# Nanobody designs against the ribosomal processing cysteine protease Prp

The target is the ribosomal processing cysteine protease Prp from a Lachnospiraceae bacterium.

Target sequence: MISVKIYKTEDGKINGFQCLGHAGFAESGEDIVCAAVSMLVINTINSLEKFLPDDSFTVTTDEESGLIECVFDKKPSEKAGLLLDSMLLGLKSVEENYHGKYLKLVSK

Starting nanobody, numbered sequentially along the chain: QVQLVESGGGLVQAGGSLRLSCAASGFEVNGYKMAWYRQAPGKEREWVAAIYGDDGERKYADSVKGRFTISRDNAKNTVYLQMNSLKPEDTAVYYCYVRVLQSYWGQGTQVTVSA

All structures and binding effects described here are computed predictions, and none is an experimental measurement.

## Arg99His

Arg99His, in the nanobody's CDR3, makes a far poorer predicted binder than the starting design. Arg99 lies against target Ile45, Glu49 and Val59, hydrogen bonds to Asn46 and forms a salt bridge with Glu49. With histidine, no reliable binding pose emerges. Histidine is shorter and mostly uncharged, so it probably cannot both cover the nonpolar surface and reach the polar partners. The starting design remains the running best.

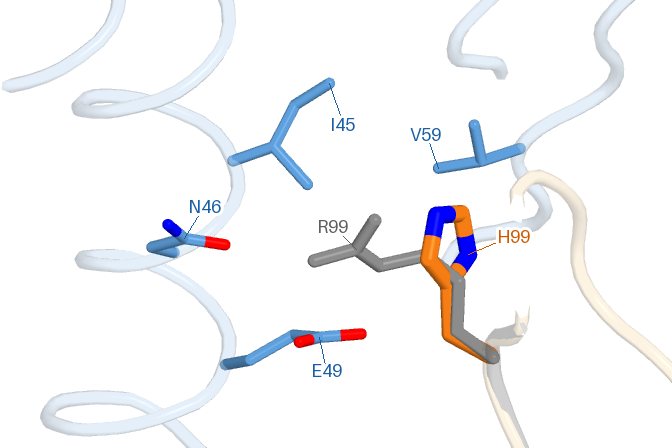
Arg99His laid onto the earlier pose near target Ile45, Asn46, Glu49 and Val59, with the old side chain gray, the new one orange and target residues blue. The close-ups each come from a single predicted structure, whose polar contacts are dashed; the text follows the consensus of the predictions, so the two can differ.

## Leu101Arg

The predicted effect of Leu101Arg, also in CDR3, is positive. Leucine only grazes target Val59 and Thr61, whereas arginine forms a salt bridge with target Glu63. The gain plausibly comes from replacing an underused hydrophobic side chain with a long, positive one that can reach a nearby acid. This design becomes the running best.

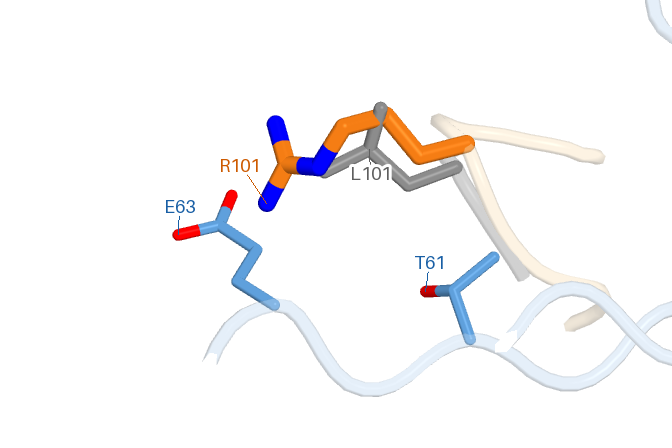
Leu101Arg beside target Thr61 and Glu63.

## Glu28Asp

Glu28Asp, in CDR1, leaves the ranking essentially unchanged. The edit shortens the side chain while keeping its negative charge, and neither residue has a lasting contact with the target. It is not carried forward.

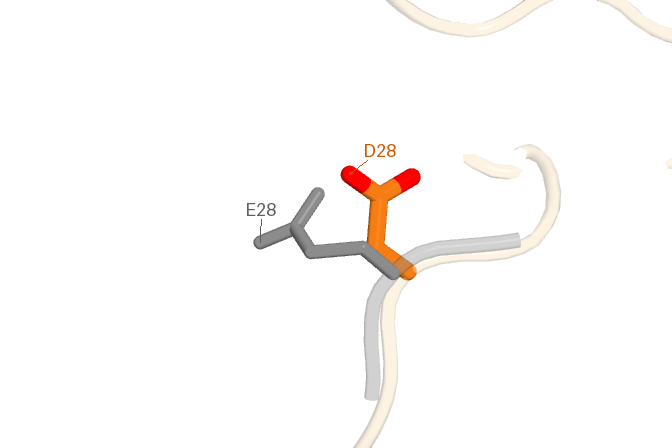
Glu28Asp, with no target residue near enough to draw.

## Asn30Ser

With Asn30Ser, the design ranks about level with the running best. This CDR1 position also makes no consistent target contact before or after the edit, so exchanging one small polar residue for another has little to alter. Asn30 stays.

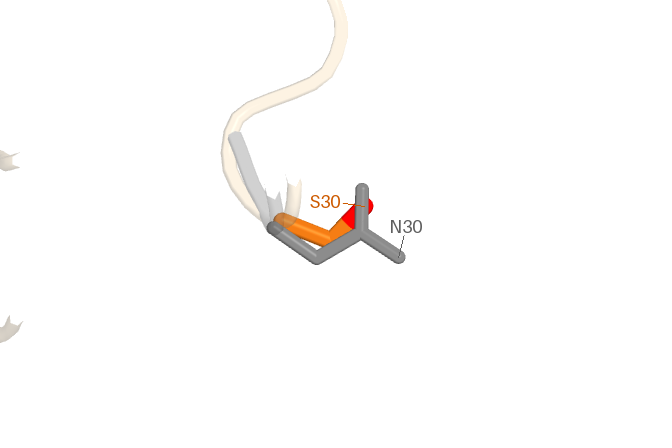
Asn30Ser, with no target residue within drawing range.

## Gly31Leu and Lys33Arg

Together, the CDR1 edits Gly31Leu and Lys33Arg are predicted to stabilize the complex. Position 31 has no persistent target contact as either glycine or leucine. Lys33 rests against target Glu49 and hydrogen bonds to its backbone, while Arg33 keeps only the packing. Elsewhere, nanobody Tyr52 loses its hydrogen bond to the backbone of target Lys50.

These contacts do not explain the improvement. Leucine might restrict the loop's flexibility, or arginine might sit more favorably beside the acidic Glu49, but neither edit is tested alone. Both enter the running best.

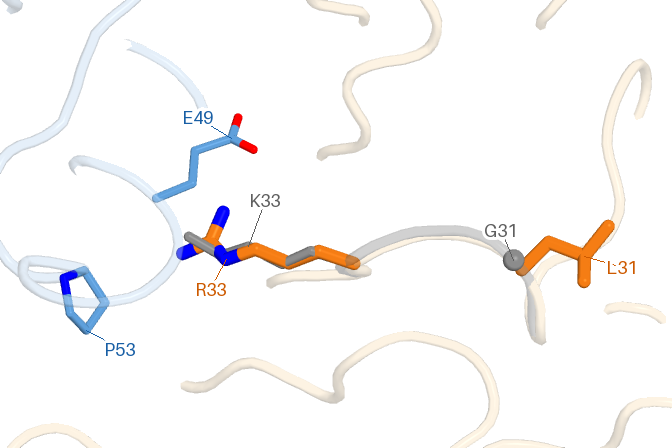
Lys33Arg and Gly31Leu, shown with target Glu49 and Pro53.

## Tyr97Lys and Ser103Glu

The design with Tyr97Lys and Ser103Glu, both in CDR3, ranks far worse. In the running best, Tyr97 hydrogen bonds to target Glu49. Ser103 sits against the target strand at Thr58 and Val59 and hydrogen bonds to the backbone of Val59, including through its own backbone, as paired β-strands do.

The variant has no dependable pose. A larger, charged glutamate may fit badly in such a close pairing, although the lysine could also contribute. Both edits are dropped.

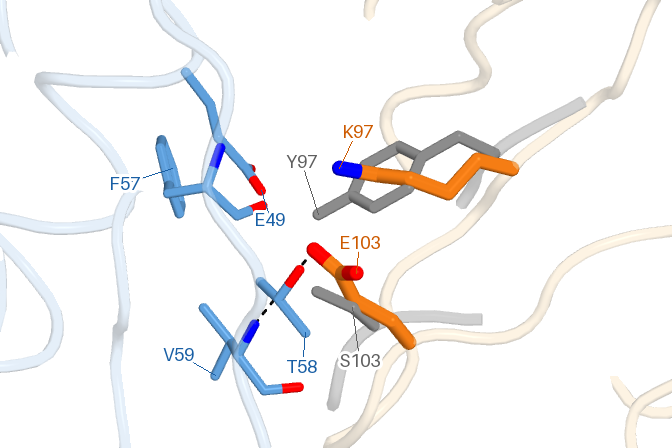
Ser103Glu and Tyr97Lys near target Glu49, Phe57, Thr58 and Val59.

## Ser103Thr

Ser103Thr on its own is a poorer predicted binder. Threonine preserves the hydrogen bonding to the backbone of target Val59 and still touches Thr58, but it no longer packs against Val59. The nanobody framework also loses contacts: the salt bridge from Arg45 to target Asp73 and the hydrogen bond from Trp105 to target Thr58.

Threonine normally suits β-strands, but here its extra methyl group may shift how the nanobody sits, with consequences beyond the edited residue. The running best keeps serine.

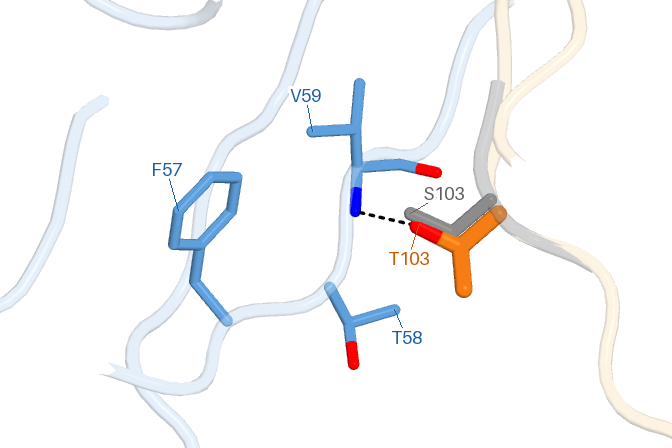
Ser103Thr alongside target Phe57, Thr58 and Val59.

## Tyr52Val

Tyr52Val, in CDR2, is predicted to destabilize the complex severely. Tyr52 lies against Lys50 on the target helix and hydrogen bonds to the backbone of Glu49. With valine, the prediction fails to settle on a pose. Valine lacks the ring, the reach and the hydroxyl of tyrosine, so it probably supplies neither interaction well. Tyrosine is retained.

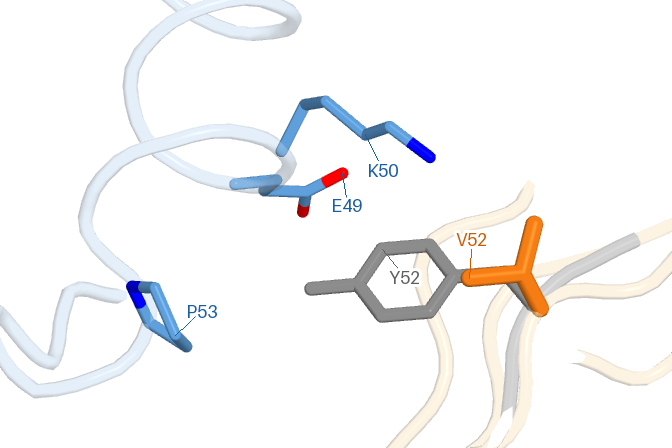
Tyr52Val superimposed on the earlier pose, with target Glu49, Lys50 and Pro53.

## Tyr52Phe and Lys59Pro

Pairing Tyr52Phe with Lys59Pro in CDR2 has a strongly negative predicted effect. Before the edits, Tyr52 hydrogen bonds to the backbone of target Glu49, and nanobody Lys59 to that of target Lys50. Afterward, the complex has no trustworthy pose.

Phenylalanine keeps the ring but lacks the hydroxyl, while proline removes the lysine's amino group and constrains the nanobody backbone. Either could be responsible, so this design does not establish that the tyrosine hydroxyl is essential. Neither edit is kept.

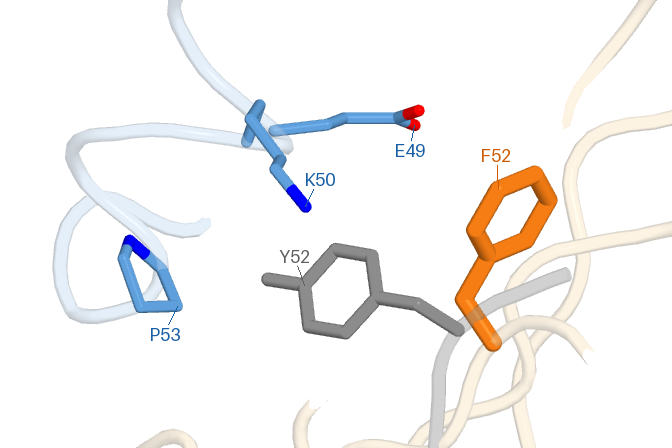
Tyr52Phe placed on the earlier pose near target Glu49, Lys50 and Pro53.

## Tyr52Val, Glu57Asn, Lys59Thr and Arg101Phe

Combining Tyr52Val, Glu57Asn and Lys59Thr in CDR2 with Arg101Phe in CDR3 gives a much poorer predicted binder. The nanobody adopts a different pose. Val52 touches target Glu49 without the tyrosine's hydrogen bond or its packing on Lys50. Nanobody Glu57 had a salt bridge with target Lys50, whereas Asn57 rests on target Pro53. Thr59 loses the lysine's hydrogen bond to the Lys50 backbone and finds no stable partner.

Arg101, which by now only brushes target Val59 and Thr61, gives way to a phenylalanine against target Met39. The new packing apparently does not make up for the weakened hold around Lys50, though the edits cannot be separated. The running best is unchanged.

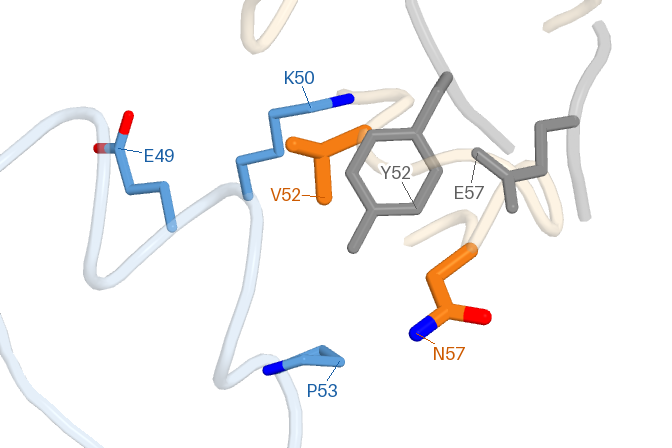
Tyr52Val and Glu57Asn, shown with target Glu49, Lys50 and Pro53.

## Gln102Leu

Gln102Leu, in CDR3, ranks far below the running best. Gln102 lies along target Thr60 and Thr61 and hydrogen bonds to both the backbone and the side chain of Thr61. No convincing pose is found with leucine. It has similar bulk but no amide, which suggests that this polar stretch of strand needs a hydrogen bonding partner as well as a surface to pack against. Glutamine stays.

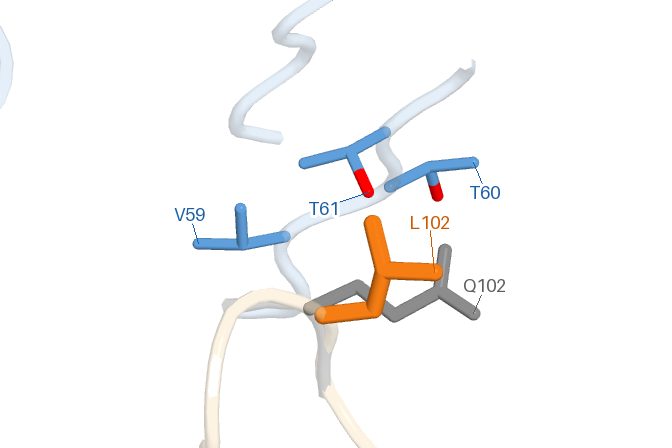
Gln102Leu overlaid on the earlier pose beside target Val59, Thr60 and Thr61.

## Tyr52Ile, Glu57Asp, Tyr97Met and Ser103Thr

The predicted effect of Tyr52Ile, Glu57Asp, Tyr97Met and Ser103Thr together is strongly negative, and the pose becomes uncertain. Isoleucine and methionine lack the hydroxyls with which Tyr52 and Tyr97 can hydrogen bond to target Glu49. Aspartate keeps the charge of nanobody Glu57 but has less reach toward target Lys50.

Threonine at 103, against the target strand, is already unfavorable alone, and isoleucine at 52 resembles the unfavorable valine. Those are reasonable suspects, but this design isolates no cause. None of the edits is adopted.

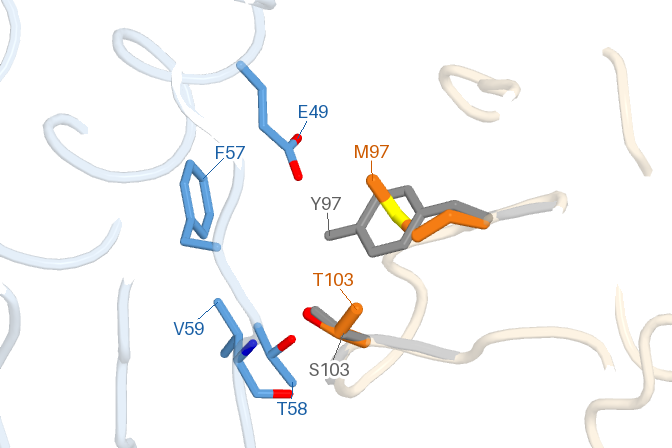
Ser103Thr and Tyr97Met laid onto the earlier pose, with target Glu49, Phe57, Thr58 and Val59.

## Glu28Asp, Asn30Ser, Met34Val and Tyr97Ser

A design combining Glu28Asp, Asn30Ser and Met34Val in CDR1 with Tyr97Ser in CDR3 is a better predicted binder. The CDR1 positions have no sustained target contact before or after. Ser97 gives up the tyrosine's hydrogen bond to target Glu49 and gains no replacement, so the contacts offer no reason for the gain.

Glu28Asp and Asn30Ser were each neutral in an earlier design, which hints at Met34Val, Tyr97Ser or the combination, perhaps through loop positioning. The Tyr97 hydrogen bond is evidently dispensable in this setting, so its loss is unlikely to be the whole explanation for the earlier designs that changed this residue. All four edits join the running best.

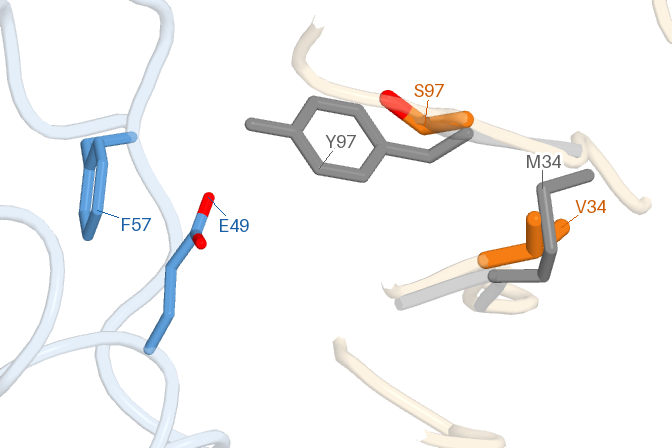
Tyr97Ser and Met34Val, shown with target Glu49 and Phe57.

## Arg99Ser

Arg99Ser is predicted to destabilize the complex greatly. Arg99 in CDR3 still packs against target Ile45, Glu49 and Val59, with its hydrogen bond to Asn46 and salt bridge to Glu49. Serine leaves no well-defined pose. Like histidine, it lacks arginine's length and dependable positive charge, supporting the inference that this site needs one or both. Arginine is retained.

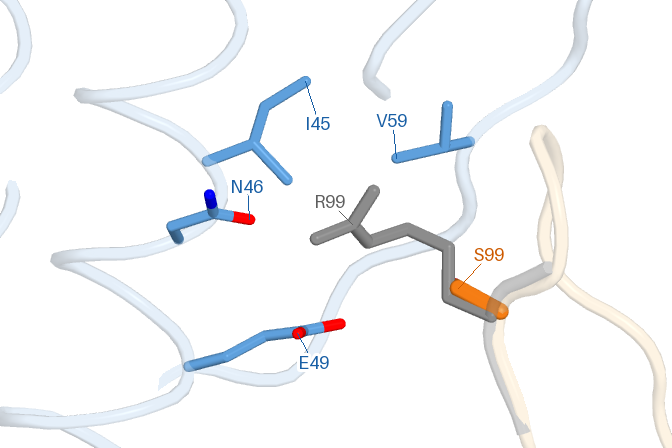
Arg99Ser superimposed on the earlier pose near target Ile45, Asn46, Glu49 and Val59.

## Asp54Leu

Asp54Leu, in the nanobody's CDR2, yields a far poorer predicted binder. In the running best, this aspartate forms a salt bridge with target Lys50. The leucine variant cannot be placed reliably on the target. Putting a hydrophobic side chain beside the lysine's charge probably costs that attraction, and it may also disturb the loop. Aspartate stays.

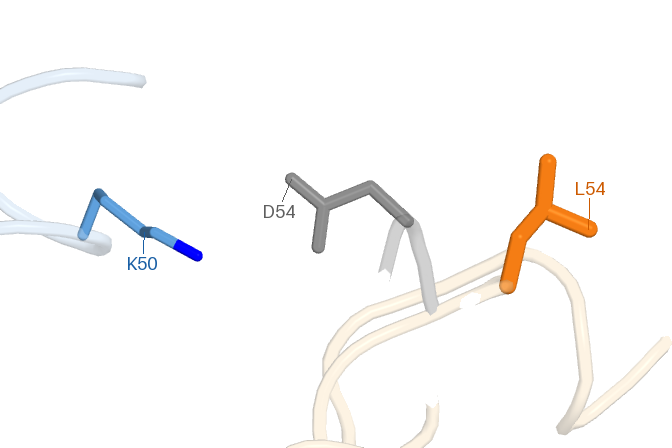
Asp54Leu placed on the earlier pose beside target Lys50.

## Asp28Thr and Arg101Leu

With Asp28Thr in CDR1 and Arg101Leu in CDR3, the design ranks much worse and has no reliable pose. Asp28 has no regular target contact, and Arg101 only skims target Val59, Thr61 and Glu63. Losing a positive charge near Glu63 would fit the earlier benefit of arginine. However, the starting design has a defined pose with Leu101, and such light contacts do not explain so large a drop. Asp28Thr may contribute too. Neither edit is carried forward.

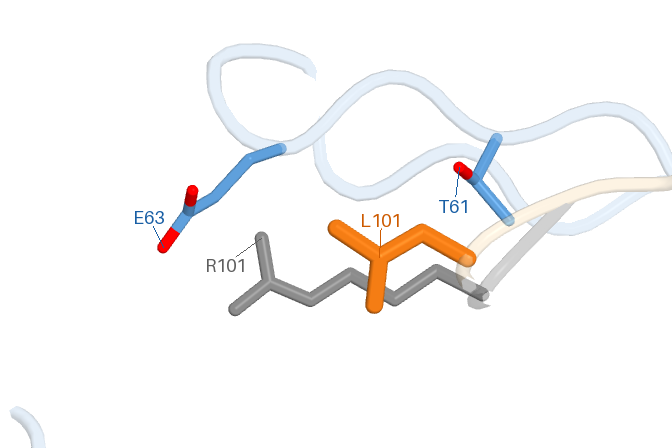
Arg101Leu overlaid on the earlier pose near target Thr61 and Glu63.

## The best design and what the target favors

The best design overall carries Glu28Asp, Asn30Ser, Gly31Leu, Lys33Arg, Met34Val, Tyr97Ser and Leu101Arg. It ranks far better than the start, and its interface is predicted with confidence.

Final sequence: QVQLVESGGGLVQAGGSLRLSCAASGFDVSLYRVAWYRQAPGKEREWVAAIYGDDGERKYADSVKGRFTISRDNAKNTVYLQMNSLKPEDTAVYYCSVRVRQSYWGQGTQVTVSA

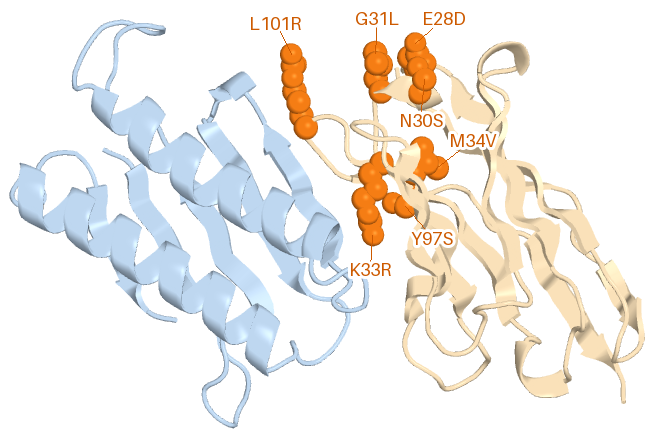
The final complex, with the target pale blue, the nanobody pale orange and side chains that differ from the start as orange spheres.

At the target helix, the predictions favor a long, positive Arg99 spanning target Ile45, Asn46, Glu49 and Val59, and an aromatic Tyr52 against target Glu49 and Lys50. Nanobody Asp54, Asp55 and Glu57 supply negative charge around target Lys50, although only Asp54 is tested alone. Nanobody Lys59 hydrogen bonds to the Lys50 backbone, and Arg33 packs against Glu49.

Along the target strand from Thr58 to Thr61, they favor a small Ser103 for close backbone pairing and a polar Gln102 for hydrogen bonding. Arginine is preferred to leucine at 101, though its salt bridge with target Glu63 does not persist. The framework completes the modelled interface through untested positions: Tyr37 on target Ser56, Glu44 on Lys74, Arg45 paired with Asp73, and Trp47 on Pro53 and the target's Asp54.

The predictions leave the most room for change at CDR1 positions that lack target contacts and at position 97. They argue against shorter side chains at 99, small aliphatic residues at 52, added bulk at 103, and hydrophobic replacements for the nanobody's Asp54 or Gln102.